Mutations in a minibinder designed against a tail assembly chaperone

The target is a tail assembly chaperone, with this sequence: MSNFDLANFRKAKFQERVEDVPLSGLTASGFGGYEGEGEETKALPVVFQVRGLTAEELAKADQEADNSKLLLEVAERLAGTESERAKGLLDGLGLGDGTPKALAKKLSHVQMAVLKPSLKIQDVVRIADAYPMDFLELTVHIYNLTGQGKVAQVKRKPSGKSQTSKPA

The starting binder has this sequence: SSEEAERELRRLLRELKRLLPRIENPYLKEFVDDRIKAIERFLRASSSGSSSLSPSSRRARIRFFRRQGRFLIRELRELLQ

The predicted pose of the binder on its target:
Amino acid sequence: MSNFDLANFRKAKFQERVEDVPLSGLTASGFGGYEGEGEETKALPVVFQVRGLTAEELAKADQEADNSKLLLEVAERLAGTESERAKGLLDGLGLGDGTPKALAKKLSHVQMAVLKPSLKIQDVVRIADAYPMDFLELTVHIYNLTGQGKVAQVKRKPSGKSQTSKPA
Amino acid sequence: SSEEAERELRRLLRELKRLLPRIENPYLKEFVDDRIKAIERFLRASSSGSSSLSPSSRRARIRFFRRQGRFLIRELRELLQ
């Protein structure tokens, strides 16, 4: 008999891994608001809630990048800000060859994976352009969660030791 | 100085290369590898004199990659502990 318990696997429930990501650039600009008065005024943290991407969502992001909608949004943004900085941003965001498709894919990944707040693609473009380090931080956490997968509800521990997955 | 910043960027690049094989997560590993390659391409172009960037644009690109390298190393050390 196989050592894969297909019956229990078919019944299993899977939970998304979720993580809160504080964003220092957006926080410093005051987009989380303020508390306190006078010299004790303190910027409240901006925190985005993110999850990992599924195989279906990764495929959808490829599809959207090929369909040129995201490329049109990126192109319109870049046409208004064509500069060494815009080229540096594309290179700096890990888009390899600096193609609009690679950037469009990253933007789509962030848009789909941020649970709170609910973002439009134009919001993600503005974040990537104005707060490139915050954008980088979001992508690192999203890809970390994507590689970890989901958390199965464990009905019975197998023999042999296994690590409990961390829920987000 | 620009030379001092470039030395730091090369140090950060070495550390990223040291951390890369420890990343088991293939999505994160691919992302970090792409970052390493982008920095290497920039540094090779600068060293060979084949870069068309103005001195001010080159300095800005070095500072940007340095910020990126510092951030990635901090995050990777936390994730890999």

All structures here are computed models, and all binding outcomes are predictions drawn from them rather than measurements.

Trial 1 puts glutamate in place of binder Phe71 and methionine in place of Leu72. The variant is predicted to engage the target far less strongly than the starting design, which remains the baseline. Phe71 lies against target Met133, Leu136 and Glu137, and Leu72 against target Leu136. The variant cannot be placed reliably. A charge on this largely nonpolar patch, beside another glutamate, is a plausible cause, though the mutations are not separated.

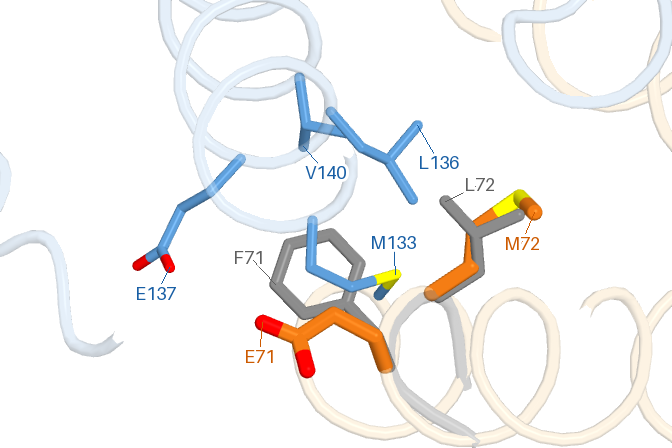
Glu71 and Met72, overlaid on the earlier pose, near target Met133, Leu136, Glu137 and Val140, with old side chains gray, new ones orange and target residues blue. In every panel, a dashed line is a polar contact in that particular model; the text goes by what most predictions agree on, which may be fewer bonds.

Trial 2 puts lysine in place of Glu75. Its predicted affinity comes out ahead, and it becomes the baseline. Glu75 hydrogen-bonds to target His141 but sits near the like charge of target Glu137. Lysine keeps the bond and removes the repulsion, which probably explains the gain. Binder Phe71 also reaches target Val140, while Leu72 leaves target Leu136.

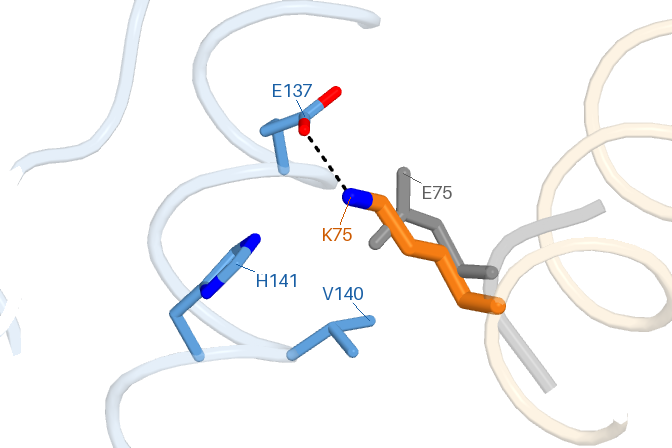
Lysine in place of Glu75, with target Glu137, Val140 and His141.

Trial 3 puts glutamate in place of Leu53 and tyrosine in place of Arg67. Relative to the baseline, the pair makes a poorer predicted binder and is dropped. Loop position 53 loses a faint contact with target Glu84, tyrosine rests on target Met133 as arginine did, and binder Phe64 gains target Leu89. These small changes do not explain the loss.

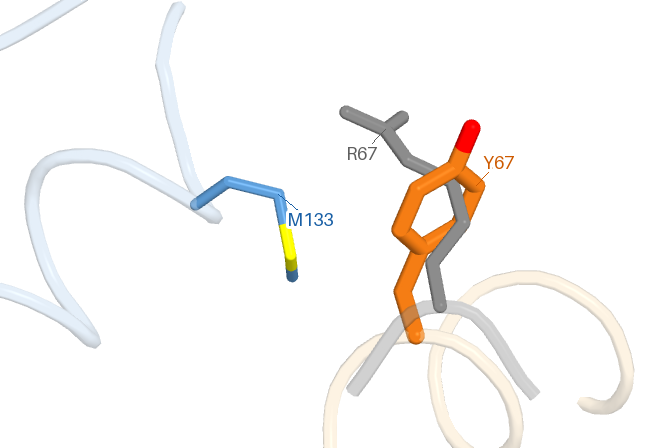
Tyrosine in place of Arg67, with target Met133.

Trial 4 puts glutamine in place of Asn25 and asparagine in place of Phe71. The model reports severely impaired binding, and the baseline stands. Asn25, in a loop, hydrogen-bonds to the backbone of target Tyr143 and Asn144 and touches target Gly147. A longer amide may misalign those bonds, while asparagine at 71 gives up a broad nonpolar face. With no dependable pose for the variant, either could be responsible.

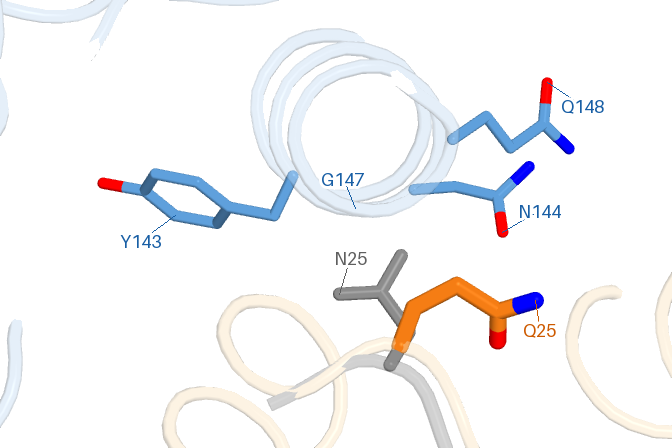
Glutamine in place of Asn25, with target Tyr143, Asn144, Gly147 and Gln148.

Trial 5 puts phenylalanine in place of Leu28, asparagine in place of Asp34 and asparagine in place of Gln68. The variant is expected to engage the target much more weakly than the baseline and is discarded. Leu28 only skims target Val140, Tyr143 and Asn144, and Asp34 skims target Gly94 and Lys106. Gln68 bonds to the backbone of target Gly92 and lies on target Leu136. The new pose is uncertain, so crowding at 28 and insufficient reach at 68 are only possibilities.

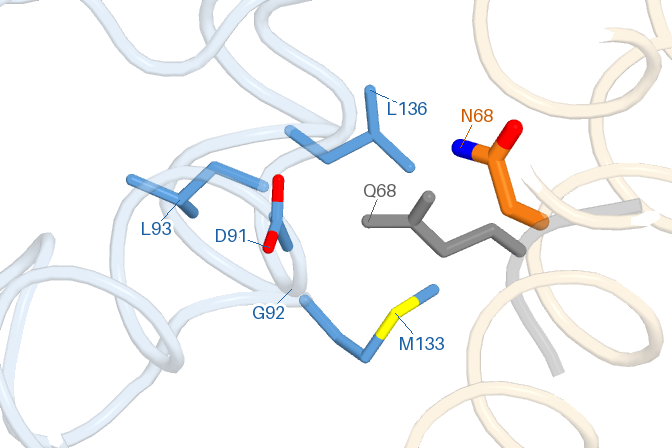
Asparagine in place of Gln68, with target Gly92, Met133 and Leu136.

Trial 6 puts glutamate in place of Arg67. The computed affinity comes out about even, and arginine stays. Both residues lie against target Met133, suggesting that this contact uses the carbon portion of the side chain and depends little on charge.

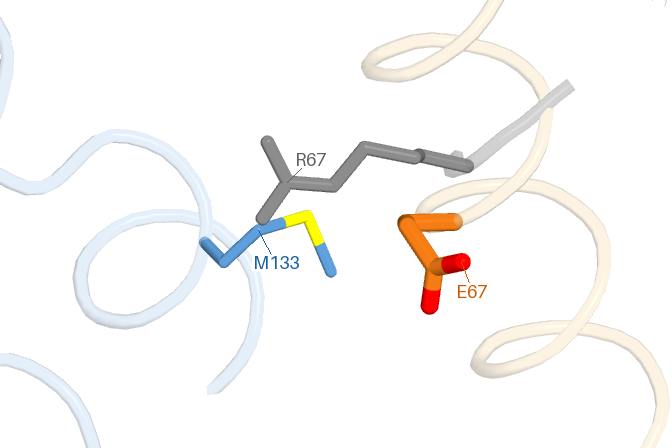
Glutamate in place of Arg67, with target Met133.

Trial 7 puts glutamine in place of Phe64. This makes a roughly equivalent binder in the prediction and is not kept. The ring sits on target Gly92 and Pro132, which glutamine only brushes, so aromatic packing here appears dispensable.

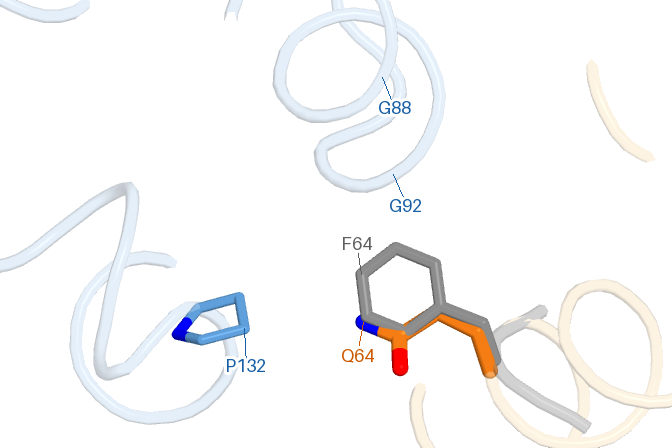
Glutamine in place of Phe64, with target Gly88, Gly92 and Pro132.

Trial 8 puts methionine in place of Leu53, serine in place of Phe71 and alanine in place of Lys75. Modeled binding is greatly impaired, leaving the baseline unchanged. Leu53 has little contact to lose, but serine is too small to cover the patch under Phe71, and alanine cannot bond to target His141. No trustworthy pose emerges. Position 71 is again a suspect, though again it is not changed alone.

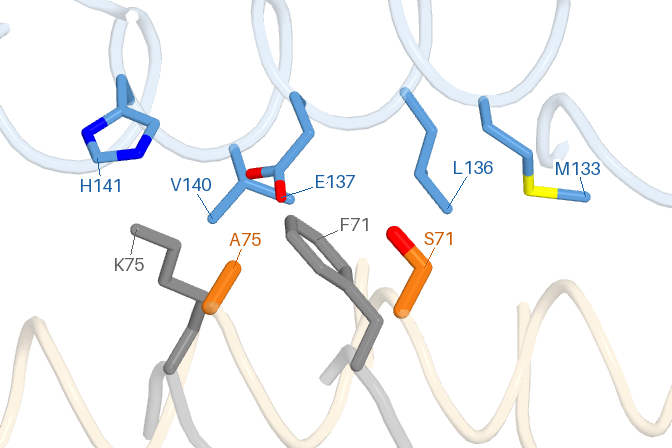
Serine in place of Phe71 and alanine in place of Lys75, with target Met133, Leu136, Glu137, Val140 and His141.

Trial 9 puts glutamine in place of Arg61 and tyrosine in place of Phe71. The variant is predicted to engage the target more strongly, and both mutations enter the baseline. Tyrosine preserves the ring's packing and adds a hydrogen bond to target Glu137. Position 61 trades a salt bridge with target Asp91 for contact with target Gly88, and binder Arg41 bonds to the backbone of target Gly96. The hydroxyl seems to suit the polar rim of the patch, but the gain belongs to the pair.

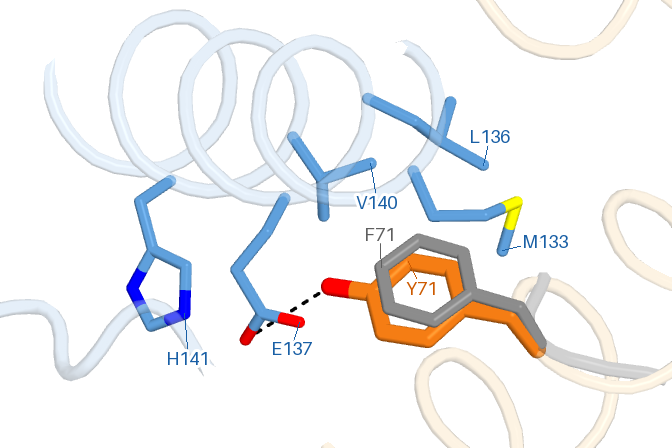
Tyrosine in place of Phe71, with target Met133, Leu136, Glu137 and Val140.

Trial 10 puts arginine in place of Leu79. Its predicted affinity falls far behind the baseline, so leucine stays. Arginine still contacts target Asn144, but the binder shifts. Binder Arg35 leaves target Gly94, and the hydrogen bonds from Arg41 and Tyr71 disappear. A long, charged side chain apparently fits poorly here, with effects across the interface.

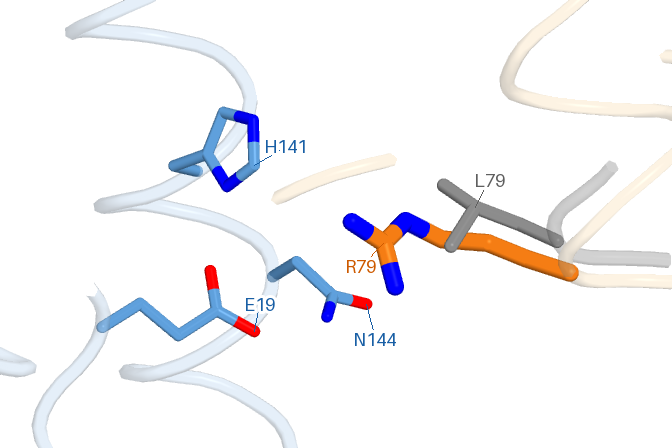
Arginine in place of Leu79, with target Glu19, His141 and Asn144.

Trial 11 puts glutamate in place of Asp34, isoleucine in place of Ser46 and leucine in place of Phe64. Together they make a better predicted binder, which becomes the baseline. Leucine keeps the ring's current contacts with target Pro132 and Met133 but leaves target Gly92. Binder Gln68 gains target Met133, and Leu72 regains target Leu136. Position 46 stays off the target.

Improved nonpolar packing may explain the result, since the polar changes look unfavorable. Position 34 loses a salt bridge that Asp34 has by now formed with target Lys106, binder Arg35 approaches that like charge, and Tyr71 loses its hydrogen bond. No single mutation can be credited.

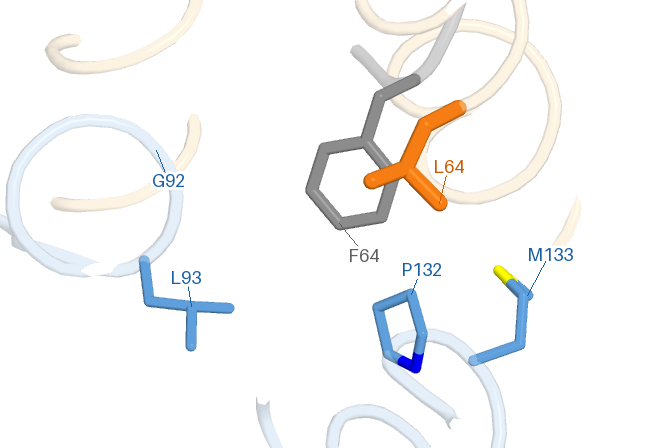
Leucine in place of Phe64, with target Gly92, Pro132 and Met133.

Trial 12 puts tyrosine in place of both Leu64 and Phe65, and glutamine in place of Arg67. The model indicates impaired binding, and none is kept. Both tyrosines touch target Gly92, Gln67 stays on target Met133, and binder Ser54 and Ser57 bond to target Glu84. However, positions 64 and 68 lose target Met133, and Leu72 loses target Leu136. The new peripheral contacts seemingly fail to compensate.

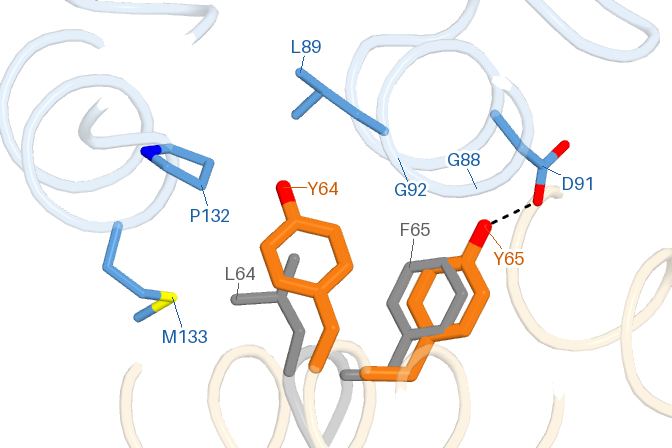
Tyrosines in place of Leu64 and Phe65, with target Gly92, Pro132 and Met133.

Trial 13 puts isoleucine in place of Leu53. The variant is expected to engage the target about as strongly as the baseline, which is retained. Isoleucine rests on target Glu84 where leucine has no lasting contact, but nonpolar contact with a charged residue probably offers little.

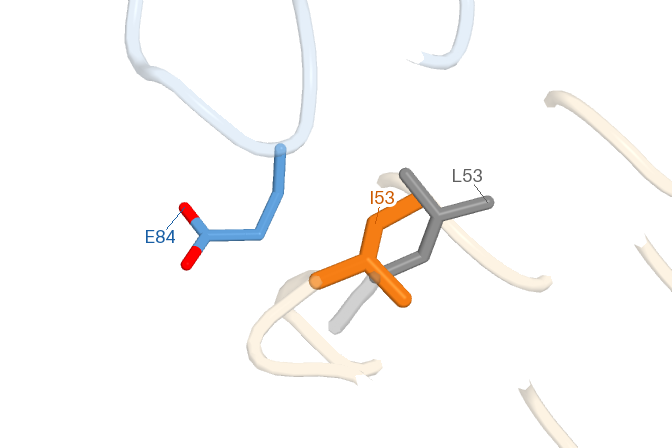
Isoleucine in place of Leu53, with target Glu84.

Trial 14 puts lysine in place of Leu28 and serine in place of Leu79. The computed affinity comes out far behind, and both leucines stay. Lys28 contacts and hydrogen-bonds to target Asn144, while Ser79 loses that residue. The binder shifts, and Leu72 leaves target Leu136. The leucines may help seat the binder's helices in a way that a new hydrogen bond cannot replace.

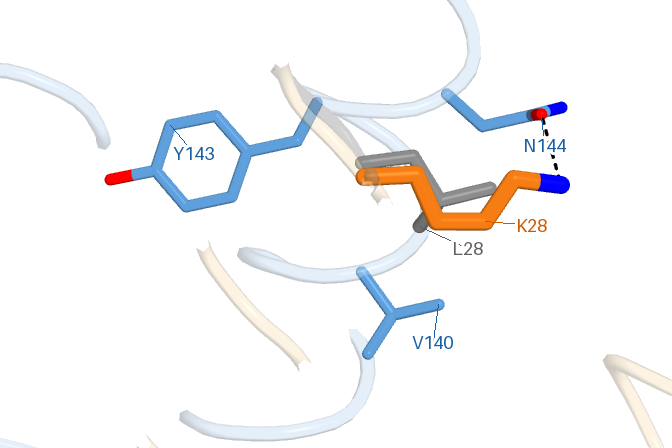
Lysine in place of Leu28, with target Val140, Tyr143 and Asn144.

Trial 15 puts leucine in place of Arg35 and lysine in place of Gln61. The result is an approximately equivalent predicted binder, so neither is adopted. Leu35 removes the like charge near target Lys106 and just grazes target Gly94, while Lys61 restores a salt bridge with target Asp91. Binder Leu72 loses target Leu136. Either that loss offsets the improved charge pairing, or these charges matter little.

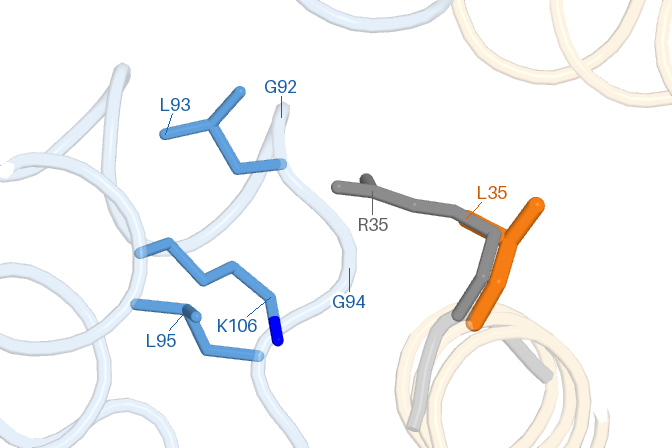
Leucine in place of Arg35, with target Gly92, Gly94 and Lys106.

Trial 16 puts aspartate in place of Glu34 and serine in place of Arg44. Modeled binding is essentially unaltered, and the baseline holds. Asp34 touches target Gly96, binder Arg35 moves from target Lys106 to Gly94, and position 44 makes no steady contact either way. This reversal at 34 suggests that Glu34 contributes little to the gain in trial 11.

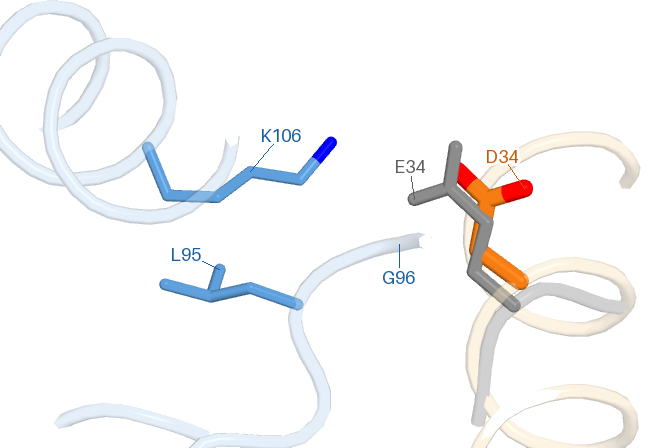
Aspartate in place of Glu34, with target Leu95, Gly96 and Lys106.

Trial 17 puts glutamate in place of both Leu53 and Gln61, and valine in place of Tyr71. The variant is predicted to engage the target far less strongly and is dropped. Valine keeps target Met133 but loses target Leu136, Glu137 and Val140. Glu61 faces the like charge of target Asp91, and Glu53 hardly reaches target Glu84. Binder Lys75 gains a salt bridge with target Glu137, but Asn25 loses its bond to target Tyr143. Lost packing and added repulsion may both contribute.

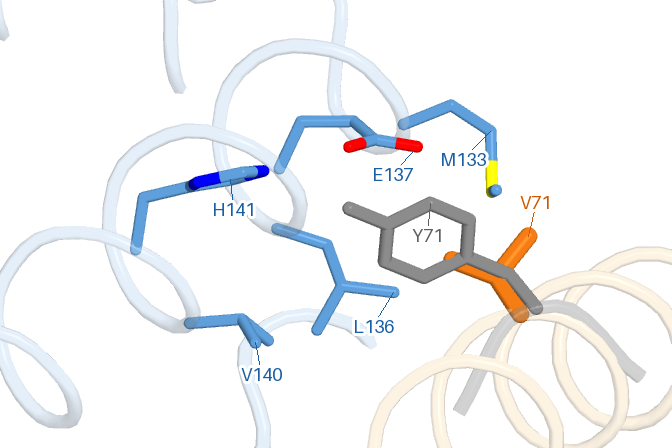
Valine in place of Tyr71, with target Met133, Leu136, Glu137 and Val140.

The best design is the baseline from trial 11, carrying Glu34, Ile46, Gln61, Leu64, Tyr71 and Lys75. It has a confidently modeled interface and is predicted to bind far better than the starting design. Its sequence is: SSEEAERELRRLLRELKRLLPRIENPYLKEFVDERIKAIERFLRAISSGSSSLSPSSRRAQIRLFRRQGRYLIRKLRELLQ

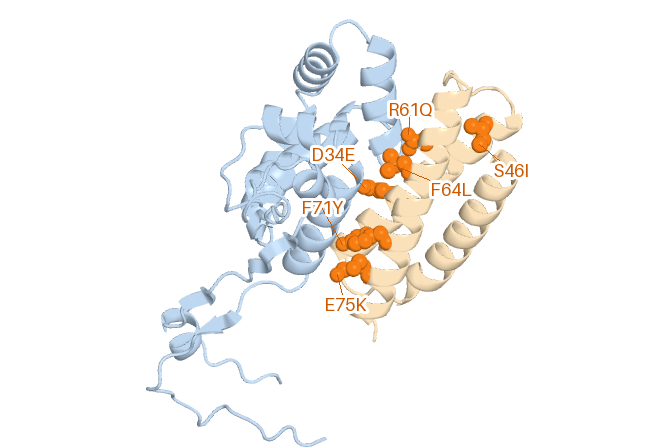
The final complex, with the target pale blue, the binder pale orange and side chains that differ from the start as orange spheres.

The predictions favor a binder that covers the target helix from Pro132 to Gly147. Binder position 71 appears to need an aromatic ring across target Met133, Leu136, Glu137 and Val140, with Leu64, Gln68 and Leu72 packing alongside. Binder Tyr27 and Phe31, never varied, cover target Tyr143 and nearby residues. At the helix end, the models favor keeping binder Asn25 for its backbone hydrogen bonds and leucine at 28 and 79, although only 79 is tested alone. Lysine is preferred to glutamate at 75, probably because it avoids repelling target Glu137.

Binder position 67 tolerates either charge, 64 needs no ring, and added contacts with target Glu84 or Asp91 bring no predicted gain. The substitutions to avoid are non-aromatic residues at 71 and arginine or serine at 79, since every variant carrying one is predicted to bind far more weakly.